Shaping a nanobody to a heavy-metal chelation domain protein

A lone tryptophan sits in a loop at this binding site, in the company of several leucines and a scattering of acidic side chains. The surface belongs to the target, a heavy-metal chelation domain-containing protein from Thermodesulfobacteriota, and the binder is a nanobody. Structures and outcomes here are all computed: a rating of the predicted interface, rather than an experiment, settles each comparison.

Target sequence: MMNQPELLRGLLRDLDQITDHEVHEIIAGDCGHLVAVDSARMGIASWALHHPVPARELPLPGAAKSAKDLAQSLLSEDPMEATLGLACLNSMLPPPPLQKLRAIKAQDLILRYGRGKNVAVIGHFPFVAKLGGEFNQFSVLEKSPRPGDLHAEQAPNVLPSADLVAISATTLANGTLAEILAWCSPSAMKILLGPSTPLTPTLFVYGINILAGCLVENRGLVKQGILTGRSFKQLQGIRHVVWEM

Starting nanobody: EVQLVESGGGLVQAGGSLRLFCAASGFTVSGFIMAWLRQAPGKRREWVADIWVSGITNYADSVKDRFTISRDNAKNTVSLQMNSLKPEDTAIYFCARLGLGVRNGRLVPKIDNGYWGQGTQVTVSS

Computed backbone of the complex, before any changes:
Amino acid sequence: MMNQPELLRGLLRDLDQITDHEVHEIIAGDCGHLVAVDSARMGIASWALHHPVPARELPLPGAAKSAKDLAQSLLSEDPMEATLGLACLNSMLPPPPLQKLRAIKAQDLILRYGRGKNVAVIGHFPFVAKLGGEFNQFSVLEKSPRPGDLHAEQAPNVLPSADLVAISATTLANGTLAEILAWCSPSAMKILLGPSTPLTPTLFVYGINILAGCLVENRGLVKQGILTGRSFKQLQGIRHVVWEM
Amino acid sequence: EVQLVESGGGLVQAGGSLRLFCAASGFTVSGFIMAWLRQAPGKRREWVADIWVSGITNYADSVKDRFTISRDNAKNTVSLQMNSLKPEDTAIYFCARLGLGVRNGRLVPKIDNGYWGQGTQVTVSS
Repeated sequence: MMNQPELLRGLLRDLDQITDHEVHEIIAGDCGHLVAVDSARMGIASWALHHPVPARELPLPGAAKSAKDLAQSLLSEDPMEATLGLACLNSMLPPPPLQKLRAIKAQDLILRYGRGKNVAVIGHFPFVAKLGGEFNQFSVLEKSPRPGDLHAEQAPNVLPSADLVAISATTLANGTLAEILAWCSPSAMKILLGPSTPLTPTLFVYGINILAGCLVENRGLVKQGILTGRSFKQLQGIRHVVWEM
Repeated sequence: EVQLVESGGGLVQAGGSLRLFCAASGFTVSGFIMAWLRQAPGKRREWVADIWVSGITNYADSVKDRFTISRDNAKNTVSLQMNSLKPEDTAIYFCARLGLGVRNGRLVPKIDNGYWGQGTQVTVSS
């Protein structure tokens, strides 16, 4: 079983054969939970944690020279730095073959594969809560539970019996994905979703069956949306895509 | 408990060298951005150098090519090699652990509350 650092290093090795690029821009908004890195392409990730302000004012020194170097920040134990590294990884990954991508909503796949079955969700996805009546069992696992959610500590009690597990890609940056996968049944359908999702077949090797993320199509619209605090659902200039194994 | 303890300071003649050390406990230095800051008498604390998880290093213009930041993961330490010292380098030198935050729409480094040491004095005489 892979641990989290091994999983992350495997993702970073996807960049080994790719020509390095300069990081042209890093975009983050005070109001939003998204960060973007513009290098070979533009990559997006969600912040793993909310951080209180103020921080001491220091310049962000010249970390923008090498995208391959900046992507190594994914290994940081600081969740904000790890999220920056994840956006940078996503900016460098080659685009998936278009014929493998489906323009389908993740919620439609979860319903299709999960109807009548035990479904667990790691993280908050409001659209999935609306579908809960279609499932035999429906569990939402959160570190900060809302009414009706289970605390993330219940994952070992829930995940072994789940037929479908939908997992937020923020688990890459917050250090929890490998542990979640280890608790899942080998036969479970495992979906990694959200703006942080790396679109790479390496994740299929780790036992994930479906990647639900995005491709940036318009840098200007994405930058504007992030700076004005739009959510991933509201963000313009992206194409929501699904890659099934 | 997170602690950072600086050492290696002292009195040195201009043109000389010193090596500062920062011993960390309660966390691993390889997992964070680590930095050296300094405060000269009557001046604001200024950033000197940092080292990122990736191994990227950055330096203030005033010390570039004279100072080298490095870390030793086995000893859980960060060091600052200071060569060609000038009287202007006289300051208390502090080791800090940095995270990232957002301010005014930009990613900025931040010092996690309480995660810097008491400092070590460096005095460079003429």

Residues are numbered sequentially along each chain, not by an antibody scheme.

The first design makes the substitution Trp52→Lys in CDR2 and scores far below the starting nanobody. The tryptophan lies against target Leu60, whereas the lysine variant cannot be placed reliably. A flexible, charged chain is probably a poor replacement for a broad ring on this nonpolar surface.

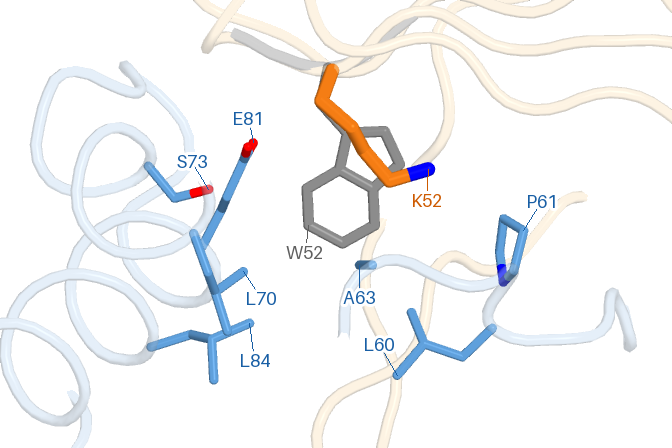
Trp52→Lys laid onto the earlier design's pose, with the old side chain gray, the new one orange, and target residues including Leu60, Pro61 and Ala63 blue. Here and below, any dashes link polar atoms that lie close in one sampled model; some don't hold up in repeat predictions, and the text doesn't count them.

Ile33→Thr, in CDR1, scores above the start and is carried forward. Isoleucine merely rests against target Glu81, while threonine forms a hydrogen bond with it. Threonine keeps the branched shape but adds a hydroxyl, which likely makes it a better neighbor for a carboxylate.

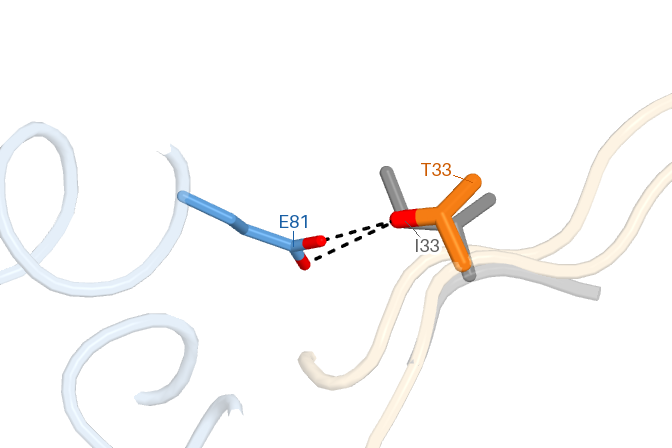
Ile33→Thr beside target Glu81.

Pairing Gly31→Met in CDR1 with Val108→Ile in CDR3 gives a design that scores far below the best design so far. Methionine keeps the backbone hydrogen bonds to target Ser76 and Glu77 and adds packing against Glu77. Valine grazes target Ala55 and Leu60, and isoleucine only Leu60. These small differences do not explain the drop, and neither substitution can be singled out.

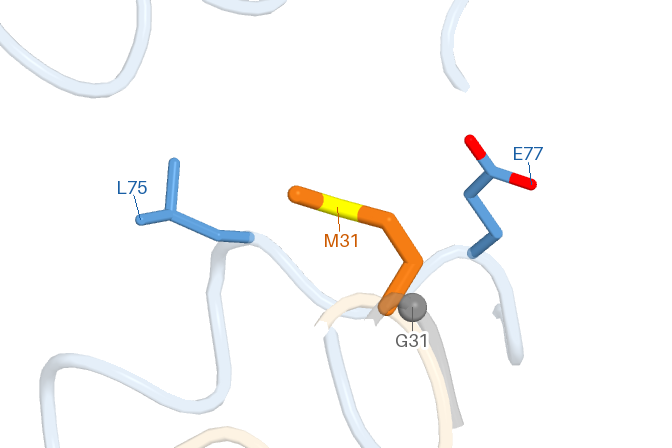
Gly31→Met near target Leu75 and Glu77.

With Gly99→Ile in CDR3, the design scores about level with the best design so far, and glycine stays. Isoleucine turns a glancing contact with target Asp78 into a close one, and binder Leu98 gains contact with target Leu58. Hydrocarbon placed against a carboxylate may offer little.

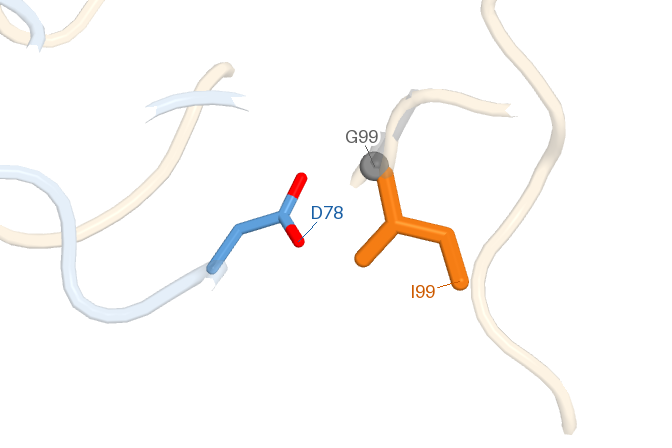
Gly99→Ile beside target Asp78.

Leu107→Asp, also in CDR3, scores far below the best design so far. Leucine nestles among target Ile26, Ala28, Trp47, Leu60 and Leu84, the hydrophobic patch around the site's tryptophan. With aspartate, no dependable arrangement of the complex emerges, presumably because burying a charge there is costly.

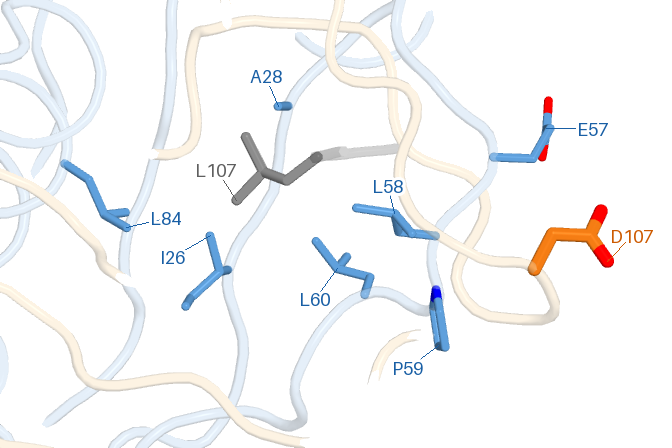
Leu107→Asp laid onto the earlier design's pose, among target Ile26, Ala28, Leu60 and Leu84.

The next design combines Asp50→Thr and Asn58→Leu in CDR2. It scores above the best design so far, and both substitutions are kept. Binder position 50 gives up a faint contact with target Pro61, while binder position 58 lies against that proline before and after. Leucine may suit the nonpolar ring better, and removing an acid may help near an acidic target, but the effects cannot be separated. The gain comes despite a lost backbone hydrogen bond from binder Gly105 to target Asp30.

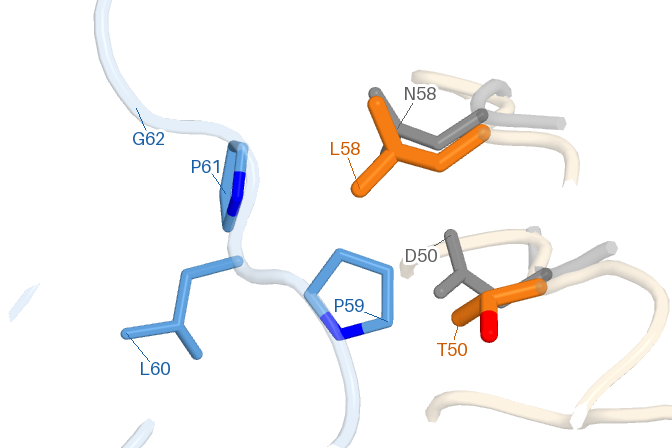
Asp50→Thr and Asn58→Leu by target Pro59, Leu60, Pro61 and Gly62.

Together, Phe32→Leu in CDR1 and Leu100→Asn in CDR3 score far below the best design so far. Phenylalanine covers target Glu77 and Asp78, and Leu100 touches target Glu81 while its backbone bonds to Asp78. Neither replacement holds a lasting contact. The nanobody shifts, and its Gly31 loses the bonds to target Ser76 and Glu77, suggesting that one or both original residues help to seat it.

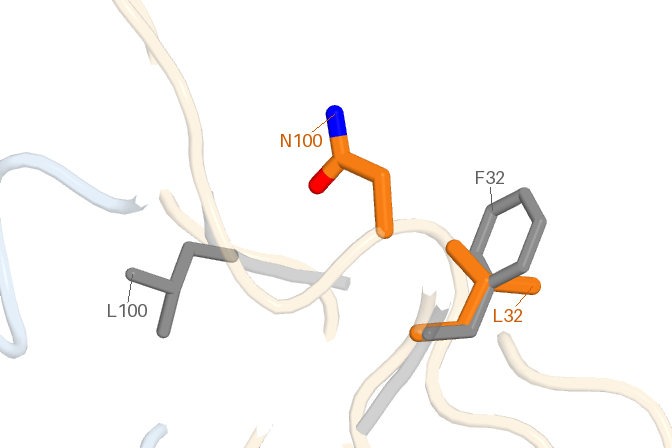
Phe32→Leu and Leu100→Asn, with the old binder laid onto the new pose.

Pro109→Tyr in CDR3 scores above the best design so far and is carried forward. Proline touches target Leu58 and Leu60. Tyrosine retains Leu60, packs against and hydrogen bonds to target Glu81, and pairs its backbone with that of target Leu58. It supplies both a long, polar-tipped side chain and the backbone NH that proline lacks, and either may contribute. Elsewhere, binder Leu100 reaches target Leu84 and binder Arg103 gains a salt bridge to target Glu57, although binder Gly31 and Val53 let go of target Ser76 and Glu81, respectively.

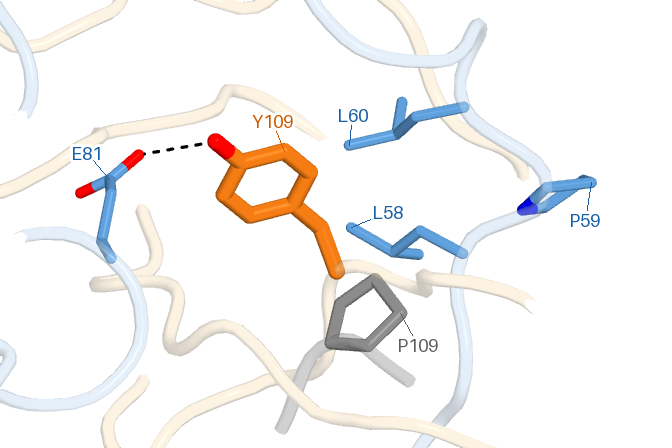
Pro109→Tyr with target Leu58, Pro59, Leu60 and Glu81.

Leu107→Met scores on a par with the best design so far, so leucine remains. Methionine keeps target Ile26 and Trp47 and trades Leu84 for Ala28. Set beside the aspartate result, this suggests that the patch cares more about hydrophobic character than exact shape.

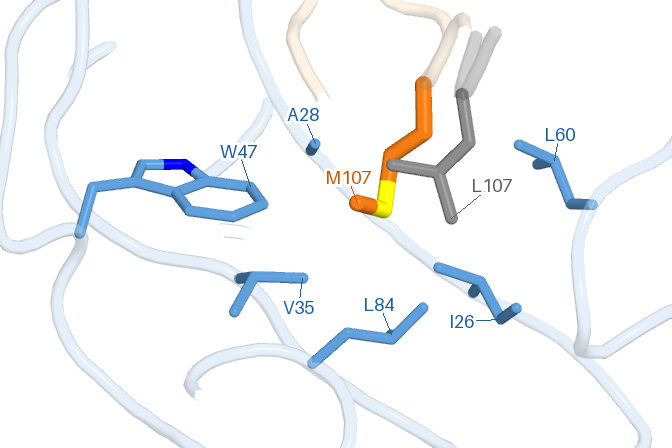
Leu107→Met among target Ile26, Ala28, Trp47 and Leu84.

A design with Asp112→Ser in CDR3 scores about the same as the best design so far and is set aside. Neither side chain engages the target consistently, which may explain the indifference. Binder Leu100 and Lys110 pick up target Trp47 and Glu57, respectively, while binder Leu98 leaves target Leu58.

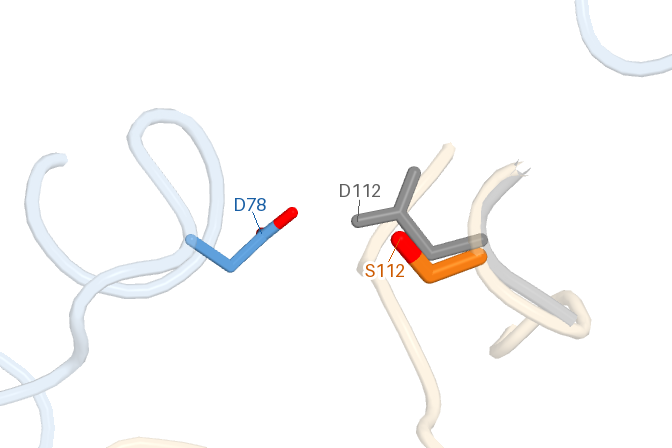
Asp112→Ser with target Asp78.

Val53→Glu in CDR2 scores far below the best design so far. Valine sits against target Leu75 and Ser76. Glutamate keeps only Ser76, and neighboring binder Ser54 loses target Gln72. The likely costs are a lost nonpolar contact and a negative charge brought near target Glu81.

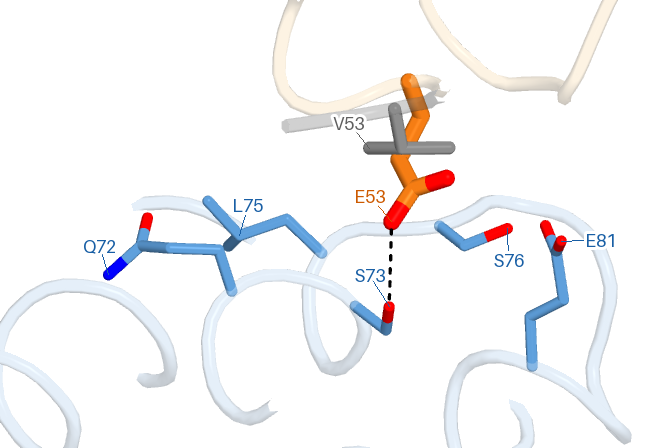
Val53→Glu near target Gln72, Leu75, Ser76 and Glu81.

Gly31→Asn scores level with the best design so far and is not retained. Asparagine preserves glycine's backbone pairing with target Glu77, adds a hydrogen bond and packing to that residue, and restores the backbone bond to target Ser76. The new polar contacts may only repay the cost of displacing water.

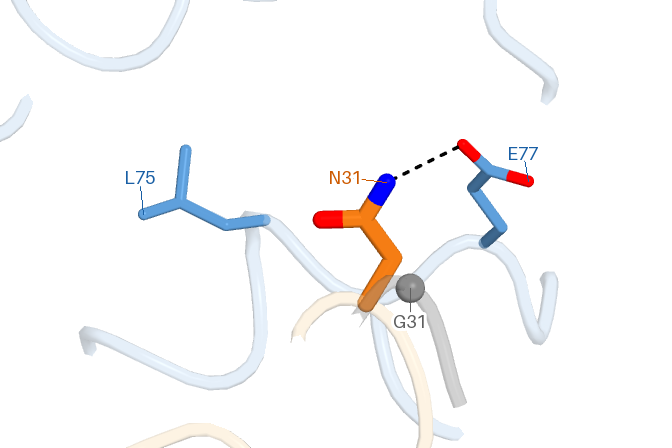
Gly31→Asn near target Leu75 and Glu77.

When Gly31→His and Thr33→His are made together, the design scores far below the best design so far. Glycine bonds to the backbone of target Glu77 and threonine to target Glu81, but the double variant has no trustworthy placement. Crowding at Glu81 is plausible, although neither histidine is tested alone.

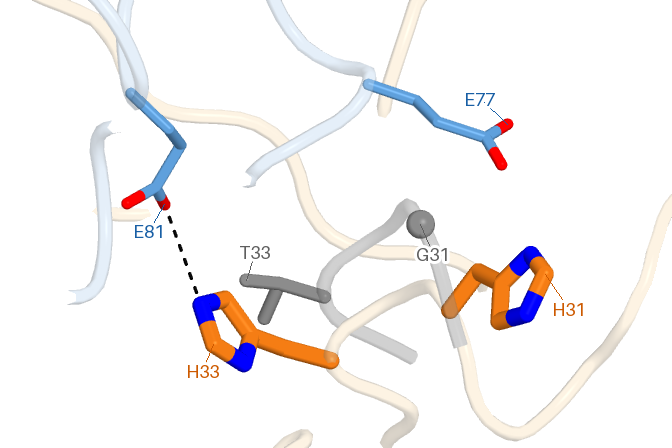
Gly31→His and Thr33→His with target Glu77 and Glu81.

For Gly31→Arg, the design scores roughly even with the best design so far, and glycine again stays. Arginine keeps the backbone pairing with target Glu77, adds a salt bridge to it, regains the bond to target Ser76 and touches target Pro5. It also approaches target Arg9, where repulsion may offset these additions.

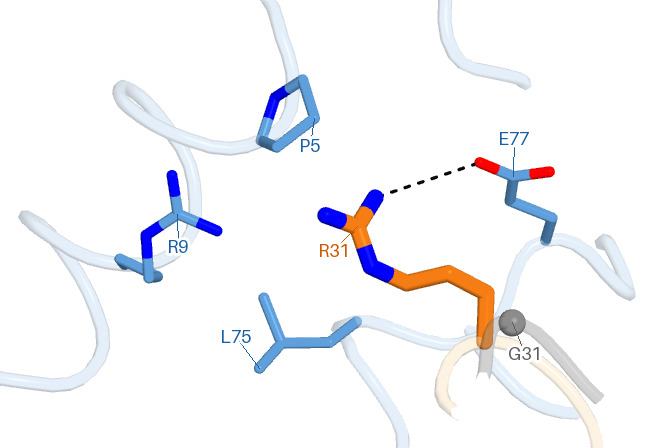
Gly31→Arg with target Pro5, Arg9, Leu75 and Glu77.

Trp52→Glu scores far below the best design so far. The tryptophan now rests on target Ala63 and Ala64, whereas glutamate only brushes Gly62 and Ala63. The nanobody moves: its Leu58 leaves target Pro61, its Leu98 leaves target Leu58, and its Leu100 loses the bond to target Asp78. Since both charges fare badly at position 52, the large nonpolar ring is probably what matters.

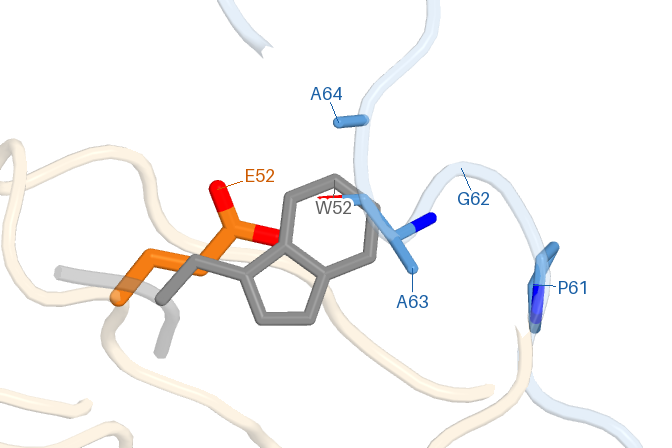
Trp52→Glu by target Pro61, Gly62, Ala63 and Ala64.

Arg103→Tyr with Asn104→Phe, both in CDR3, scores about the same as the best design so far, and the pair is not adopted. Tyrosine exchanges the salt bridge to target Glu57 for contact with target Ala55, while position 104 keeps its backbone bond to target Asp30. Binder Val102 gains a backbone pairing with target Val53 as binder Tyr109 loses its own with target Leu58, so gains and losses may cancel.

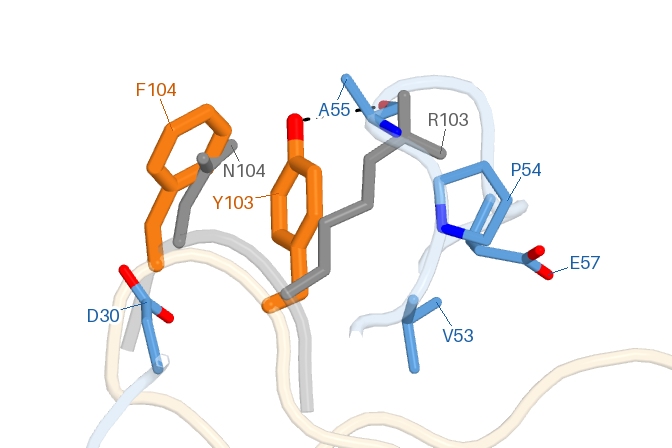
Arg103→Tyr and Asn104→Phe near target Asp30, Val53, Ala55 and Glu57.

The best design overall carries Ile33→Thr, Asp50→Thr, Asn58→Leu and Pro109→Tyr. It scores far above the start, and its interface is predicted with confidence.

Final nanobody: EVQLVESGGGLVQAGGSLRLFCAASGFTVSGFTMAWLRQAPGKRREWVATIWVSGITLYADSVKDRFTISRDNAKNTVSLQMNSLKPEDTAIYFCARLGLGVRNGRLVYKIDNGYWGQGTQVTVSS

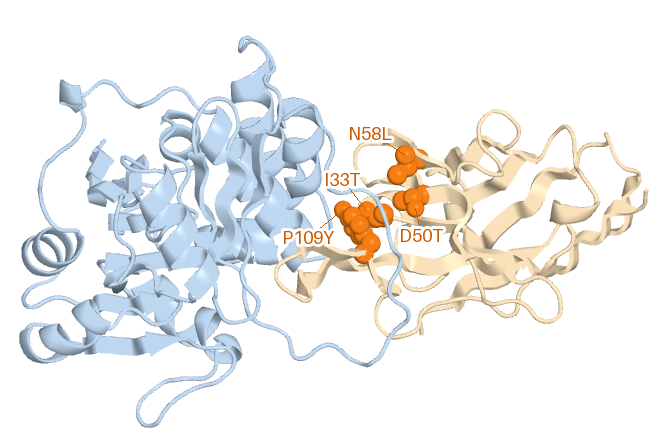
The whole final complex, with the target pale blue, the binder pale orange, and side chains that differ from the start as orange spheres.

Against this target, the predictions favor a binder that covers the nonpolar patches and offers hydrogen bonds to the acids between them. Target Glu81 is well served by hydroxyl groups at binder positions 33 and 109. The patch around target Trp47 and Leu84 takes leucine or methionine at binder position 107, alongside binder Leu100 and Val102. In CDR2, the preferred residues are tryptophan at 52, valine at 53, and threonine at 50 together with leucine at 58. Binder Phe32 and Leu100 are best kept as a pair beside target Glu77 and Asp78.

The predictions disfavor either charge at binder position 52, an acid at 53 or 107, histidines at both 31 and 33, and methionine at 31 combined with isoleucine at 108. Extra contacts from binder positions 31 and 99 bring no clear predicted gain.